# Substitutions in a minibinder against Salibacterium heme oxygenase

The target is a staphylobilin-producing heme oxygenase from Salibacterium, an enzyme that degrades heme. The site combines helices and strands, with a hydrophobic center and a partly charged rim.

Target sequence: MYVVMNELHVPDDAKETMQERFAKSVEHMKNTPGCIDFMFLEQNEENGSQVVFTKWESKQHYEDWVNSDAFKKAHQHSNGSEKKSAATGSTLKAFDVIHHF

Starting binder, 79 residues in three helices: GGLSDEEAEAAALAMVMFMMQEMDSLSEEDFEDAMEMLEEMAENADEESAEFFEDMAEILEILYREFLRRKRRRRRRHQ

Predicted structure:
Amino acid sequence: MYVVMNELHVPDDAKETMQERFAKSVEHMKNTPGCIDFMFLEQNEENGSQVVFTKWESKQHYEDWVNSDAFKKAHQHSNGSEKKSAATGSTLKAFDVIHHF
Amino acid sequence: GGLSDEEAEAAALAMVMFMMQEMDSLSEEDFEDAMEMLEEMAENADEESAEFFEDMAEILEILYREFLRRKRRRRRRHQ
Repeated sequence: MYVVMNELHVPDDAKETMQERFAKSVEHMKNTPGCIDFMFLEQNEENGSQVVFTKWESKQHYEDWVNSDAFKKAHQHSNGSEKKSAATGSTLKAFDVIHHF
Repeated sequence: GGLSDEEAEAAALAMVMFMMQEMDSLSEEDFEDAMEMLEEMAENADEESAEFFEDMAEILEILYREFLRRKRRRRRRHQ
């Protein structure tokens, strides 16, 4: 079981738009193979971040979903992308689930 | 066969989530290409699916603002 959290620092004036537009995504995620849970989260404080939370049966299901994107496959612009980010301020955090209920 | 509207919607969501995940390694061109793809999907879809692709485009535009914010902060630290 695998959890991915992506933290976004969205300006306060765009937060409601993000919330409203992601509302329809909940139903699509229900039909996504291996997706167990989807949440759009808002930190409960002023100027707080928003988080897109997904839970998957396995890391492979998550990777299959992300990597099935035709855009990613066609437009890697590859040379630069490979040396990223893993070290420098990625806001995506991924977790193996040790215990759950 | 081509993609059903449901499959195309799932692909658009996956693309937007990928853009969000890989934001720090993307370029402005990547965001422009993603916007063009969403516009094409909306153009080829029925009304309900077109609305979904337009919603994804609004999300992507907000993500683009965050991308520019992160890029600006990295330049500041680099100076």

Binder helix 1 lies against target F22, M29 and W65, helix 2 covers target F71, and helix 3 runs past target M18, R21 and K24. All structures and binding changes described here come from computational prediction rather than experiment. Each trial alters the reference, meaning the best binder so far.

## Trial 1: L13F, M20I

L13F with M20I leaves predicted affinity about level. The larger F13 adds target F22, F38 and W65, while I20 loses target V52 and a backbone hydrogen bond to target N6. These effects may cancel, and neither substitution is kept.

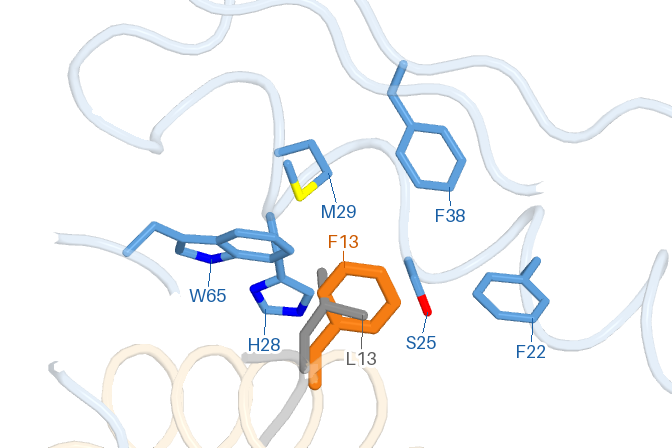
L13F near target F22, F38 and W65, with the old side chain gray, the new one orange and target residues blue. These views use one predicted model apiece and draw its polar contacts as dashes; only those that persist from model to model count as bonds in the text.

## Trial 2: D55A, I59Y

With D55A and I59Y, the modelled interaction gets weaker. The variant has no reliable placement. Alanine cannot make D55's salt bridges to target R21 and K24, and tyrosine may crowd I59's space against target M18 and F22. The reference stands.

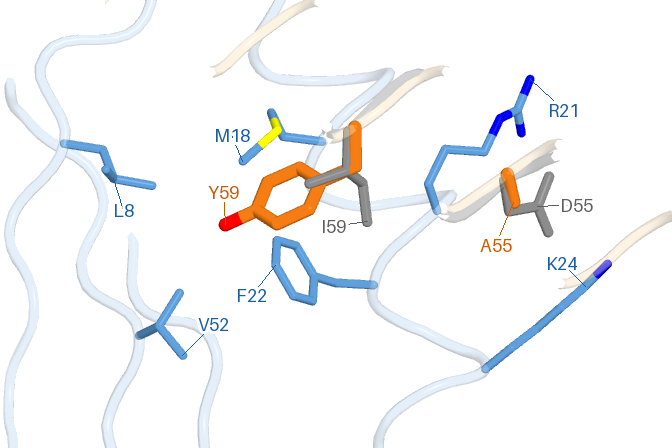
I59Y and D55A laid onto the earlier pose, near target M18, R21, F22 and K24.

## Trial 3: L13Y, D24N, M56V, R70M

L13Y, D24N, M56V and R70M lower predicted affinity and are dropped. The pose is uncertain. Possible costs are burying a hydroxyl near target M29 and removing R70's hydrogen bonds to target T91 and the target E7 backbone.

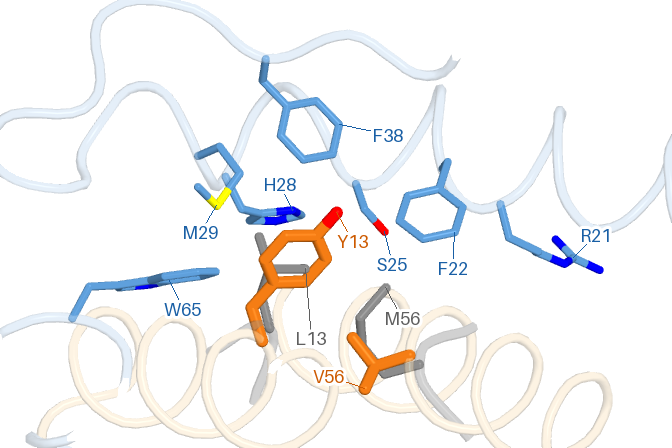
L13Y and M56V with target R21, S25, M29 and W65.

## Trial 4: E6R, E9M, F18A, I59M

E6R, E9M, F18A and I59M make little difference to predicted affinity and are not retained. M9 gives up the hydrogen bond to target H28, and A18 sheds packing against target V66 and K72. M59 keeps isoleucine's partners. A new salt bridge from binder E22 to target K72 may offset the losses.

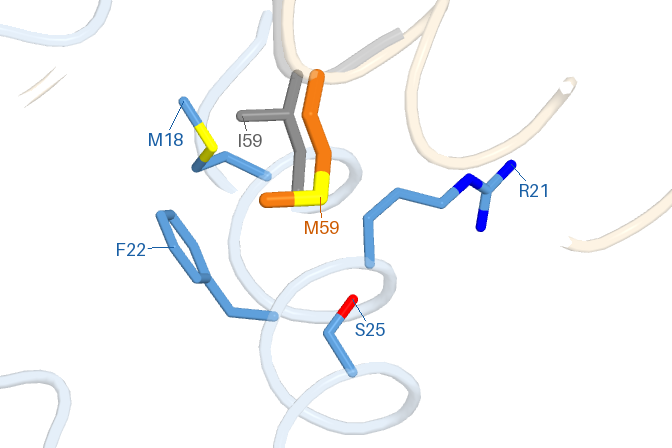
I59M beside target M18, R21 and F22.

## Trial 5: E9Y, A14M, F18E, D24N

After E9Y, A14M, F18E and D24N, predicted affinity falls, so the reference stays. No dependable pose emerges. Glutamate puts a charge where binder F18 meets hydrophobic target V66, but any of the substitutions could be responsible.

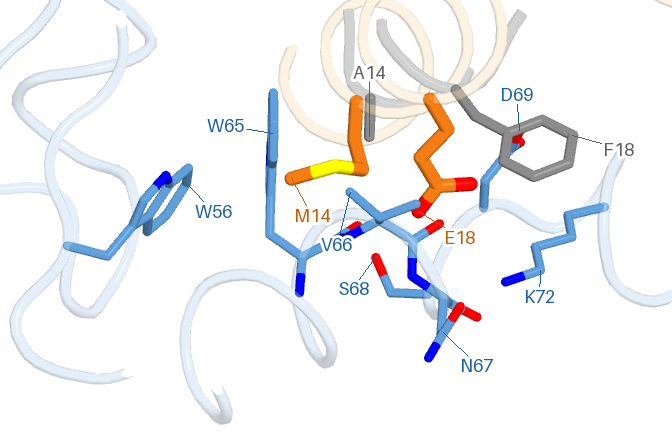
F18E and A14M overlaid on the earlier pose, near target W65, V66 and K72.

## Trial 6: A10T, F18R, M20Q, E22N

A10T, F18R, M20Q and E22N strengthen the modelled interaction and become part of the reference. The pose shifts. R18 preserves packing against target V66 and adds hydrogen bonds to the target backbone at V66 and S68, which a phenyl ring cannot offer. Q20 hydrogen-bonds to target N6 and the target E7 backbone, and T10 gains a backbone hydrogen bond with target W65. The added polar contacts plausibly help together.

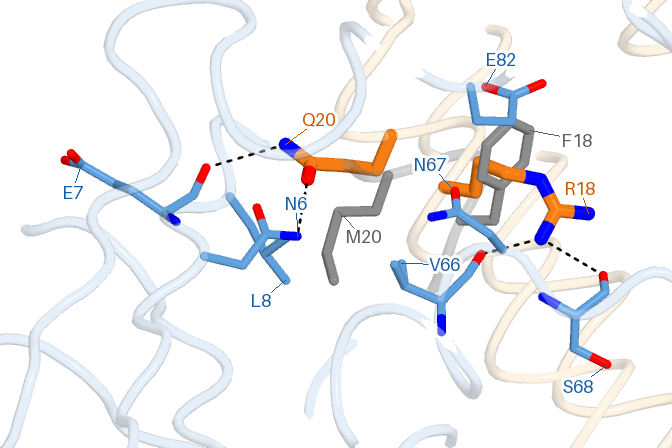
F18R and M20Q with target N6, E7, V66 and S68.

## Trial 7: A14V, E58D

A14V plus E58D sends predicted affinity sharply down, and the pair is discarded. The binder cannot be placed with confidence. In the reference, A14 rests against target W65 and V66, and E58 pairs with target R21. One side chain grows and the other shortens, but the cause is unresolved.

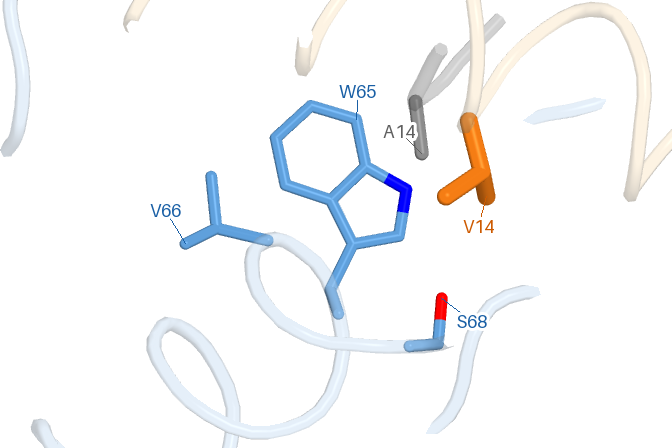
A14V beside target W65, V66 and S68.

## Trial 8: L13M, E58D

With L13M and E58D, predicted affinity rises, and both carry forward. M13 keeps target M29 and W65 while exchanging target S25 for F22 and F38, suggesting that flexible methionine reaches further among the aromatic rings. D58 retains the salt bridge to target R21, so aspartate is tolerated here.

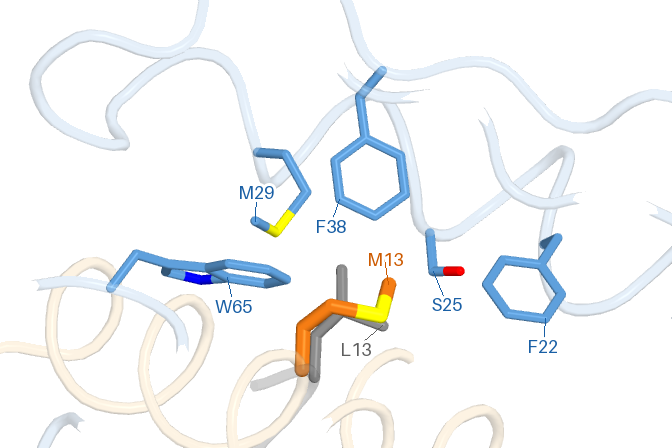
L13M among target F22, M29, F38 and W65.

## Trial 9: E9D, R18L

E9D and R18L make the modelled interaction much weaker and are rejected. Without a trustworthy pose, the reasons are tentative. Leucine cannot reproduce arginine's side-chain hydrogen bonds to the target backbone, and the shorter D9 may not reach target H28.

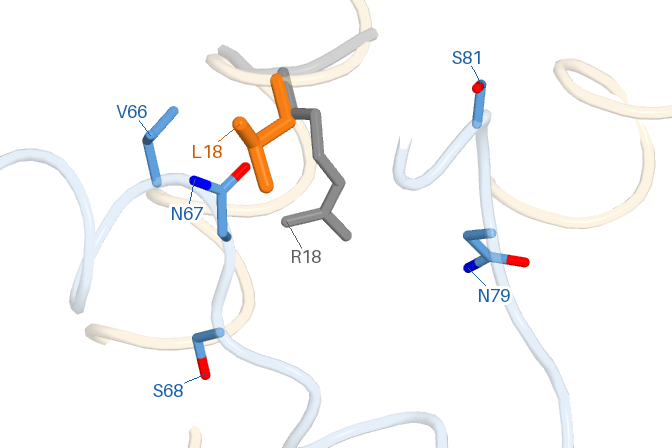
R18L laid onto the earlier pose, near target V66, N67 and S68.

## Trial 10: T10A, L26I, D58E, H78N

Under T10A, L26I, D58E and H78N, predicted affinity holds steady, as does the reference. A10 loses target T32 but keeps the backbone hydrogen bond with target W65. E58 still pairs with target R21, suggesting that either acid serves. Binder positions 26 and 78 make no lasting target contact.

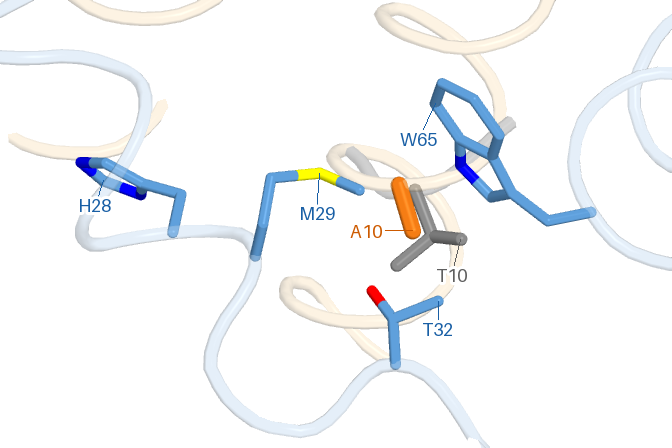
T10A with target M29, T32 and W65.

## Trial 11: F52N, D55N

F52N and D55N weaken the modelled interaction and are set aside. N52 only grazes target H28, where phenylalanine lies against both it and target S25. Neutral N55 still touches target R21 and K24 but forms no salt bridges. Lost aromatic surface, lost charge or both could explain the decline.

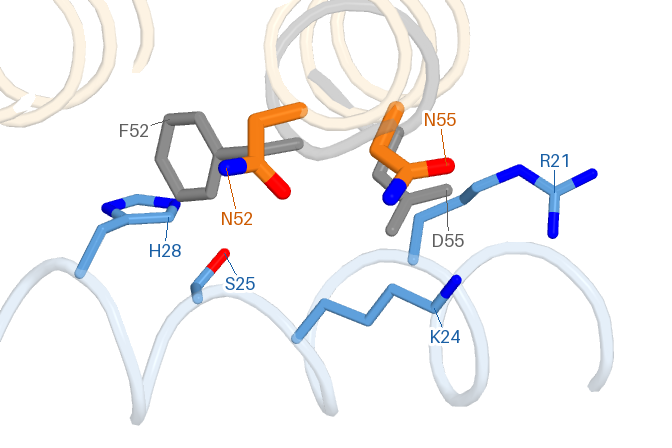
D55N and F52N facing target R21, K24, S25 and H28.

## Trial 12: Q20M, F67S

Q20M with F67S raises predicted affinity, giving a new reference. M20 trades glutamine's hydrogen bonds for packing against target N6 and a backbone hydrogen bond with target T91, while keeping target L8. The pose shifts, and the backbones of binder A11 and target A70 form a hydrogen bond. Binder position 67 has no steady partner on the target, though an indirect contribution is possible.

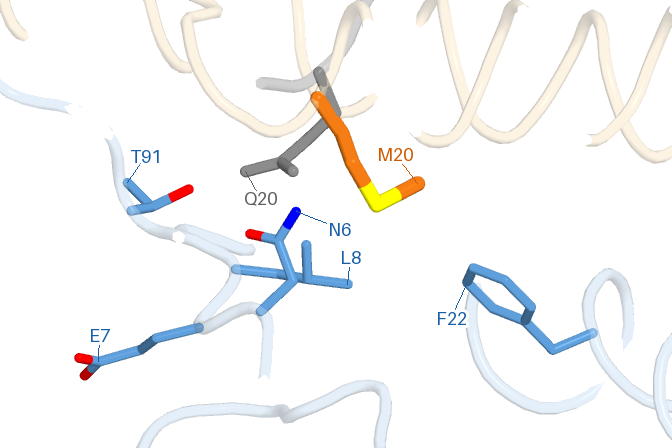
Q20M near target N6, L8 and T91.

## Trial 13: E9N, D30F

With E9N and D30F, predicted affinity falls steeply, and neither is kept. Local contacts do not explain this: N9 gains a hydrogen bond to target H28, and F30 touches target F71 as aspartate does. The cost may lie elsewhere, since binder T10 loses its bond to target H28 and binder A11 leaves target A70.

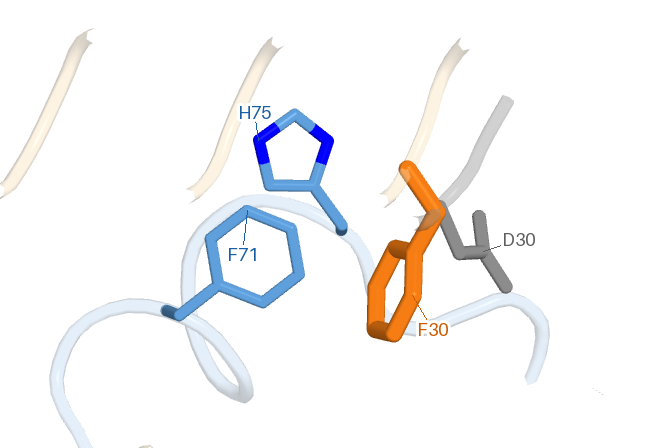
D30F beside target F71 and H75.

## Trial 14: A11I, M15R, D33S, F52A

A11I, M15R, D33S and F52A greatly weaken the modelled interaction and are dropped. The placement is unreliable. Isoleucine may be too bulky against target A70, arginine brings charge beside target F71, and alanine removes the ring that meets target K24 and H28.

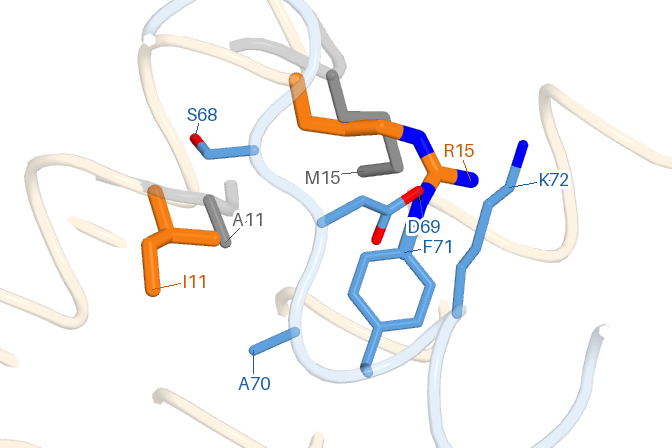
M15R and A11I with target D69, A70 and F71.

## Trial 15: Q21Y, D30M

Q21Y and D30M produce a large fall in predicted affinity, leaving the reference in place. Y21 touches more of the target, including V4, W65 and V66, but loses the hydrogen bonds with target Y62 and T91. M30 keeps target F71, while binder A11 again leaves target A70. The extra packing apparently fails to replace the lost bonds.

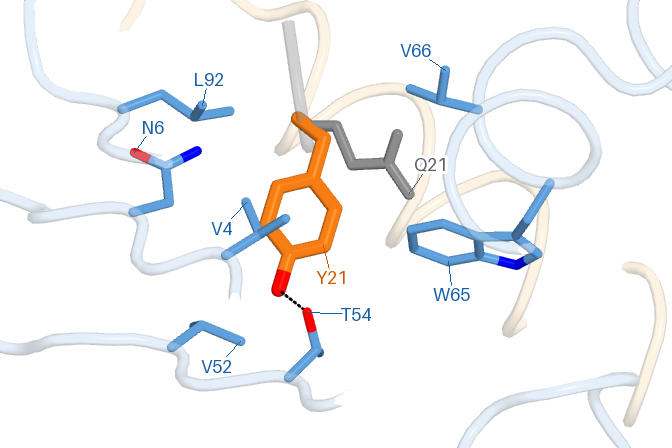
Q21Y with the old binder laid onto the new pose, near target V4, W65, V66 and L92.

## Trial 16: A14L, R18Y

Following A14L and R18Y, the modelled interaction gets weaker, so neither carries forward. L14 gains target V66 and F71, and Y18 meets target A87, removing a like-charge approach to target K72. These apparent benefits may be outweighed as binder A11 loses its backbone bond and binder M15 and M19 lose some packing.

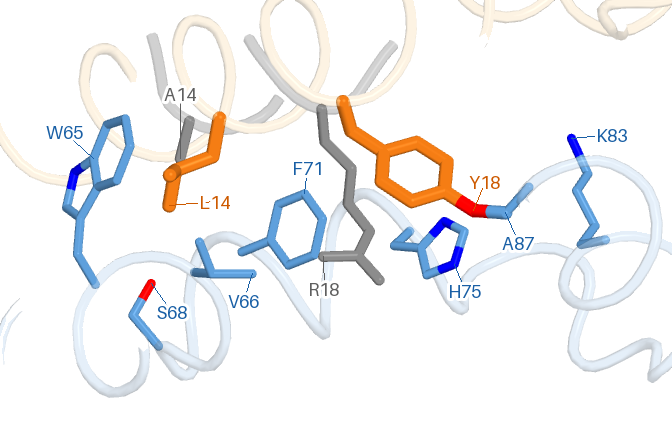
R18Y and A14L with target W65, V66, F71 and A87.

## Trial 17: A14V, E40R, N44E, E48W

A14V, E40R, N44E and E48W raise predicted affinity, and all enter the reference. V14 keeps target W65 and exchanges target D69 for hydrophobic V66 and F71. W48 lays its broad ring against target K24 and E27, where glutamate has no lasting contact. Binder R40 and E44 stay off the interface. Binder A11 loses its backbone bond here too, so that bond appears dispensable. The contrast with trial 7 suggests that valine's effect depends on the surrounding sequence and pose.

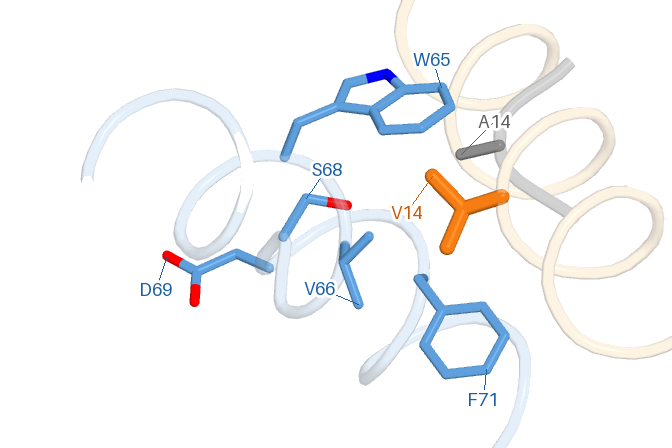
A14V among target W65, V66 and F71.

## Trial 18: V14A, W48E

The reversions V14A and W48E lower predicted affinity and are not adopted. A14 keeps only target W65, and E48 merely brushes target K24. Because binder R40 and E44 remain, the result points to V14, W48 or both as contributors to the preceding gain.

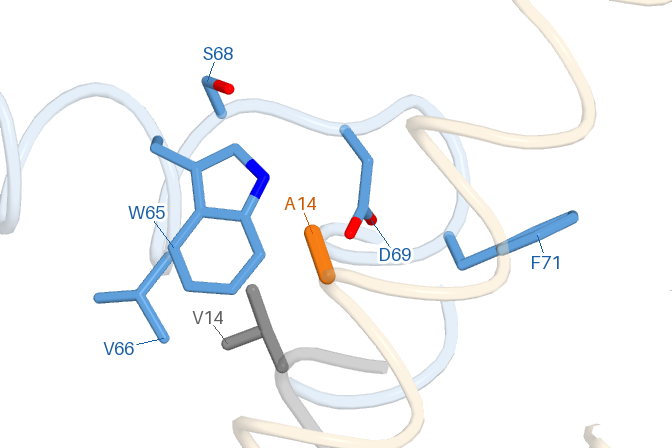
V14A beside target W65, V66 and F71.

## Trial 19: G1S, E6A, M15L, E54R

G1S, E6A, M15L and E54R leave the modelled interaction about as strong, and the reference stands. L15 preserves methionine's contact with target F71 and adds target H75, suggesting that either hydrophobic side chain fits. The other substituted positions make little or no contact.

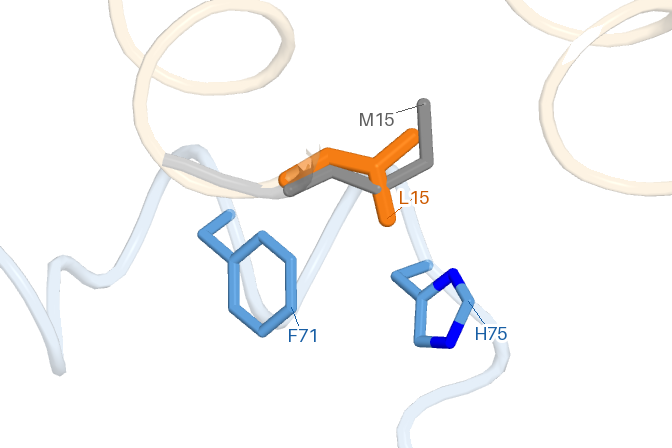
M15L next to target F71 and H75.

## The resulting design

The best design comes from trial 17, with predicted affinity far above the start and a confidently modelled interface. It carries A10T, L13M, A14V, F18R, E22N, E40R, N44E, E48W, E58D and F67S.

Final sequence: GGLSDEEAETAAMVMVMRMMQNMDSLSEEDFEDAMEMLERMAEEADEWSAEFFEDMADILEILYRESLRRKRRRRRRHQ

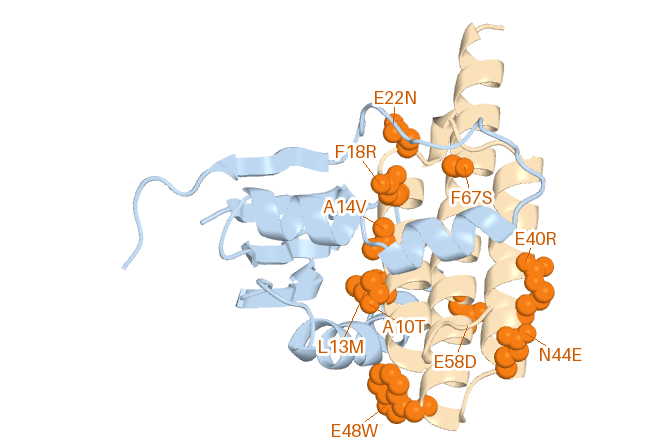
The final complex, with the target pale blue, the binder pale orange and side chains that differ from the start as orange spheres.

## What this target wants from a binder

The predictions favor a hydrophobic face on binder helix 1: flexible M13 against target M29, F38 and W65, compact V14 against target V66 and F71, and M15, M17 and M20 alongside. Hydrogen bonds border it, from binder E9 and T10 to target H28, binder R18 to target N67 and the V66 backbone, and the binder backbone at Q21 to target T91.

On binder helix 3, they favor acids at 51, 55 and 58 facing target K24 and R21, and aromatic rings at 48 and 52 along target K24, E27 and H28. Aliphatic binder residues at 59, 62 and 63 cover target M18.

The predictions argue against stripping the charge from binder position 55 or the ring from 52, and against bulky replacements at 11, 21 or 30. These warnings all rest on combined substitutions, so individual blame is uncertain. Added packing alone does not reliably raise predicted affinity, and a substitution that fares poorly in one setting can merit retesting in another.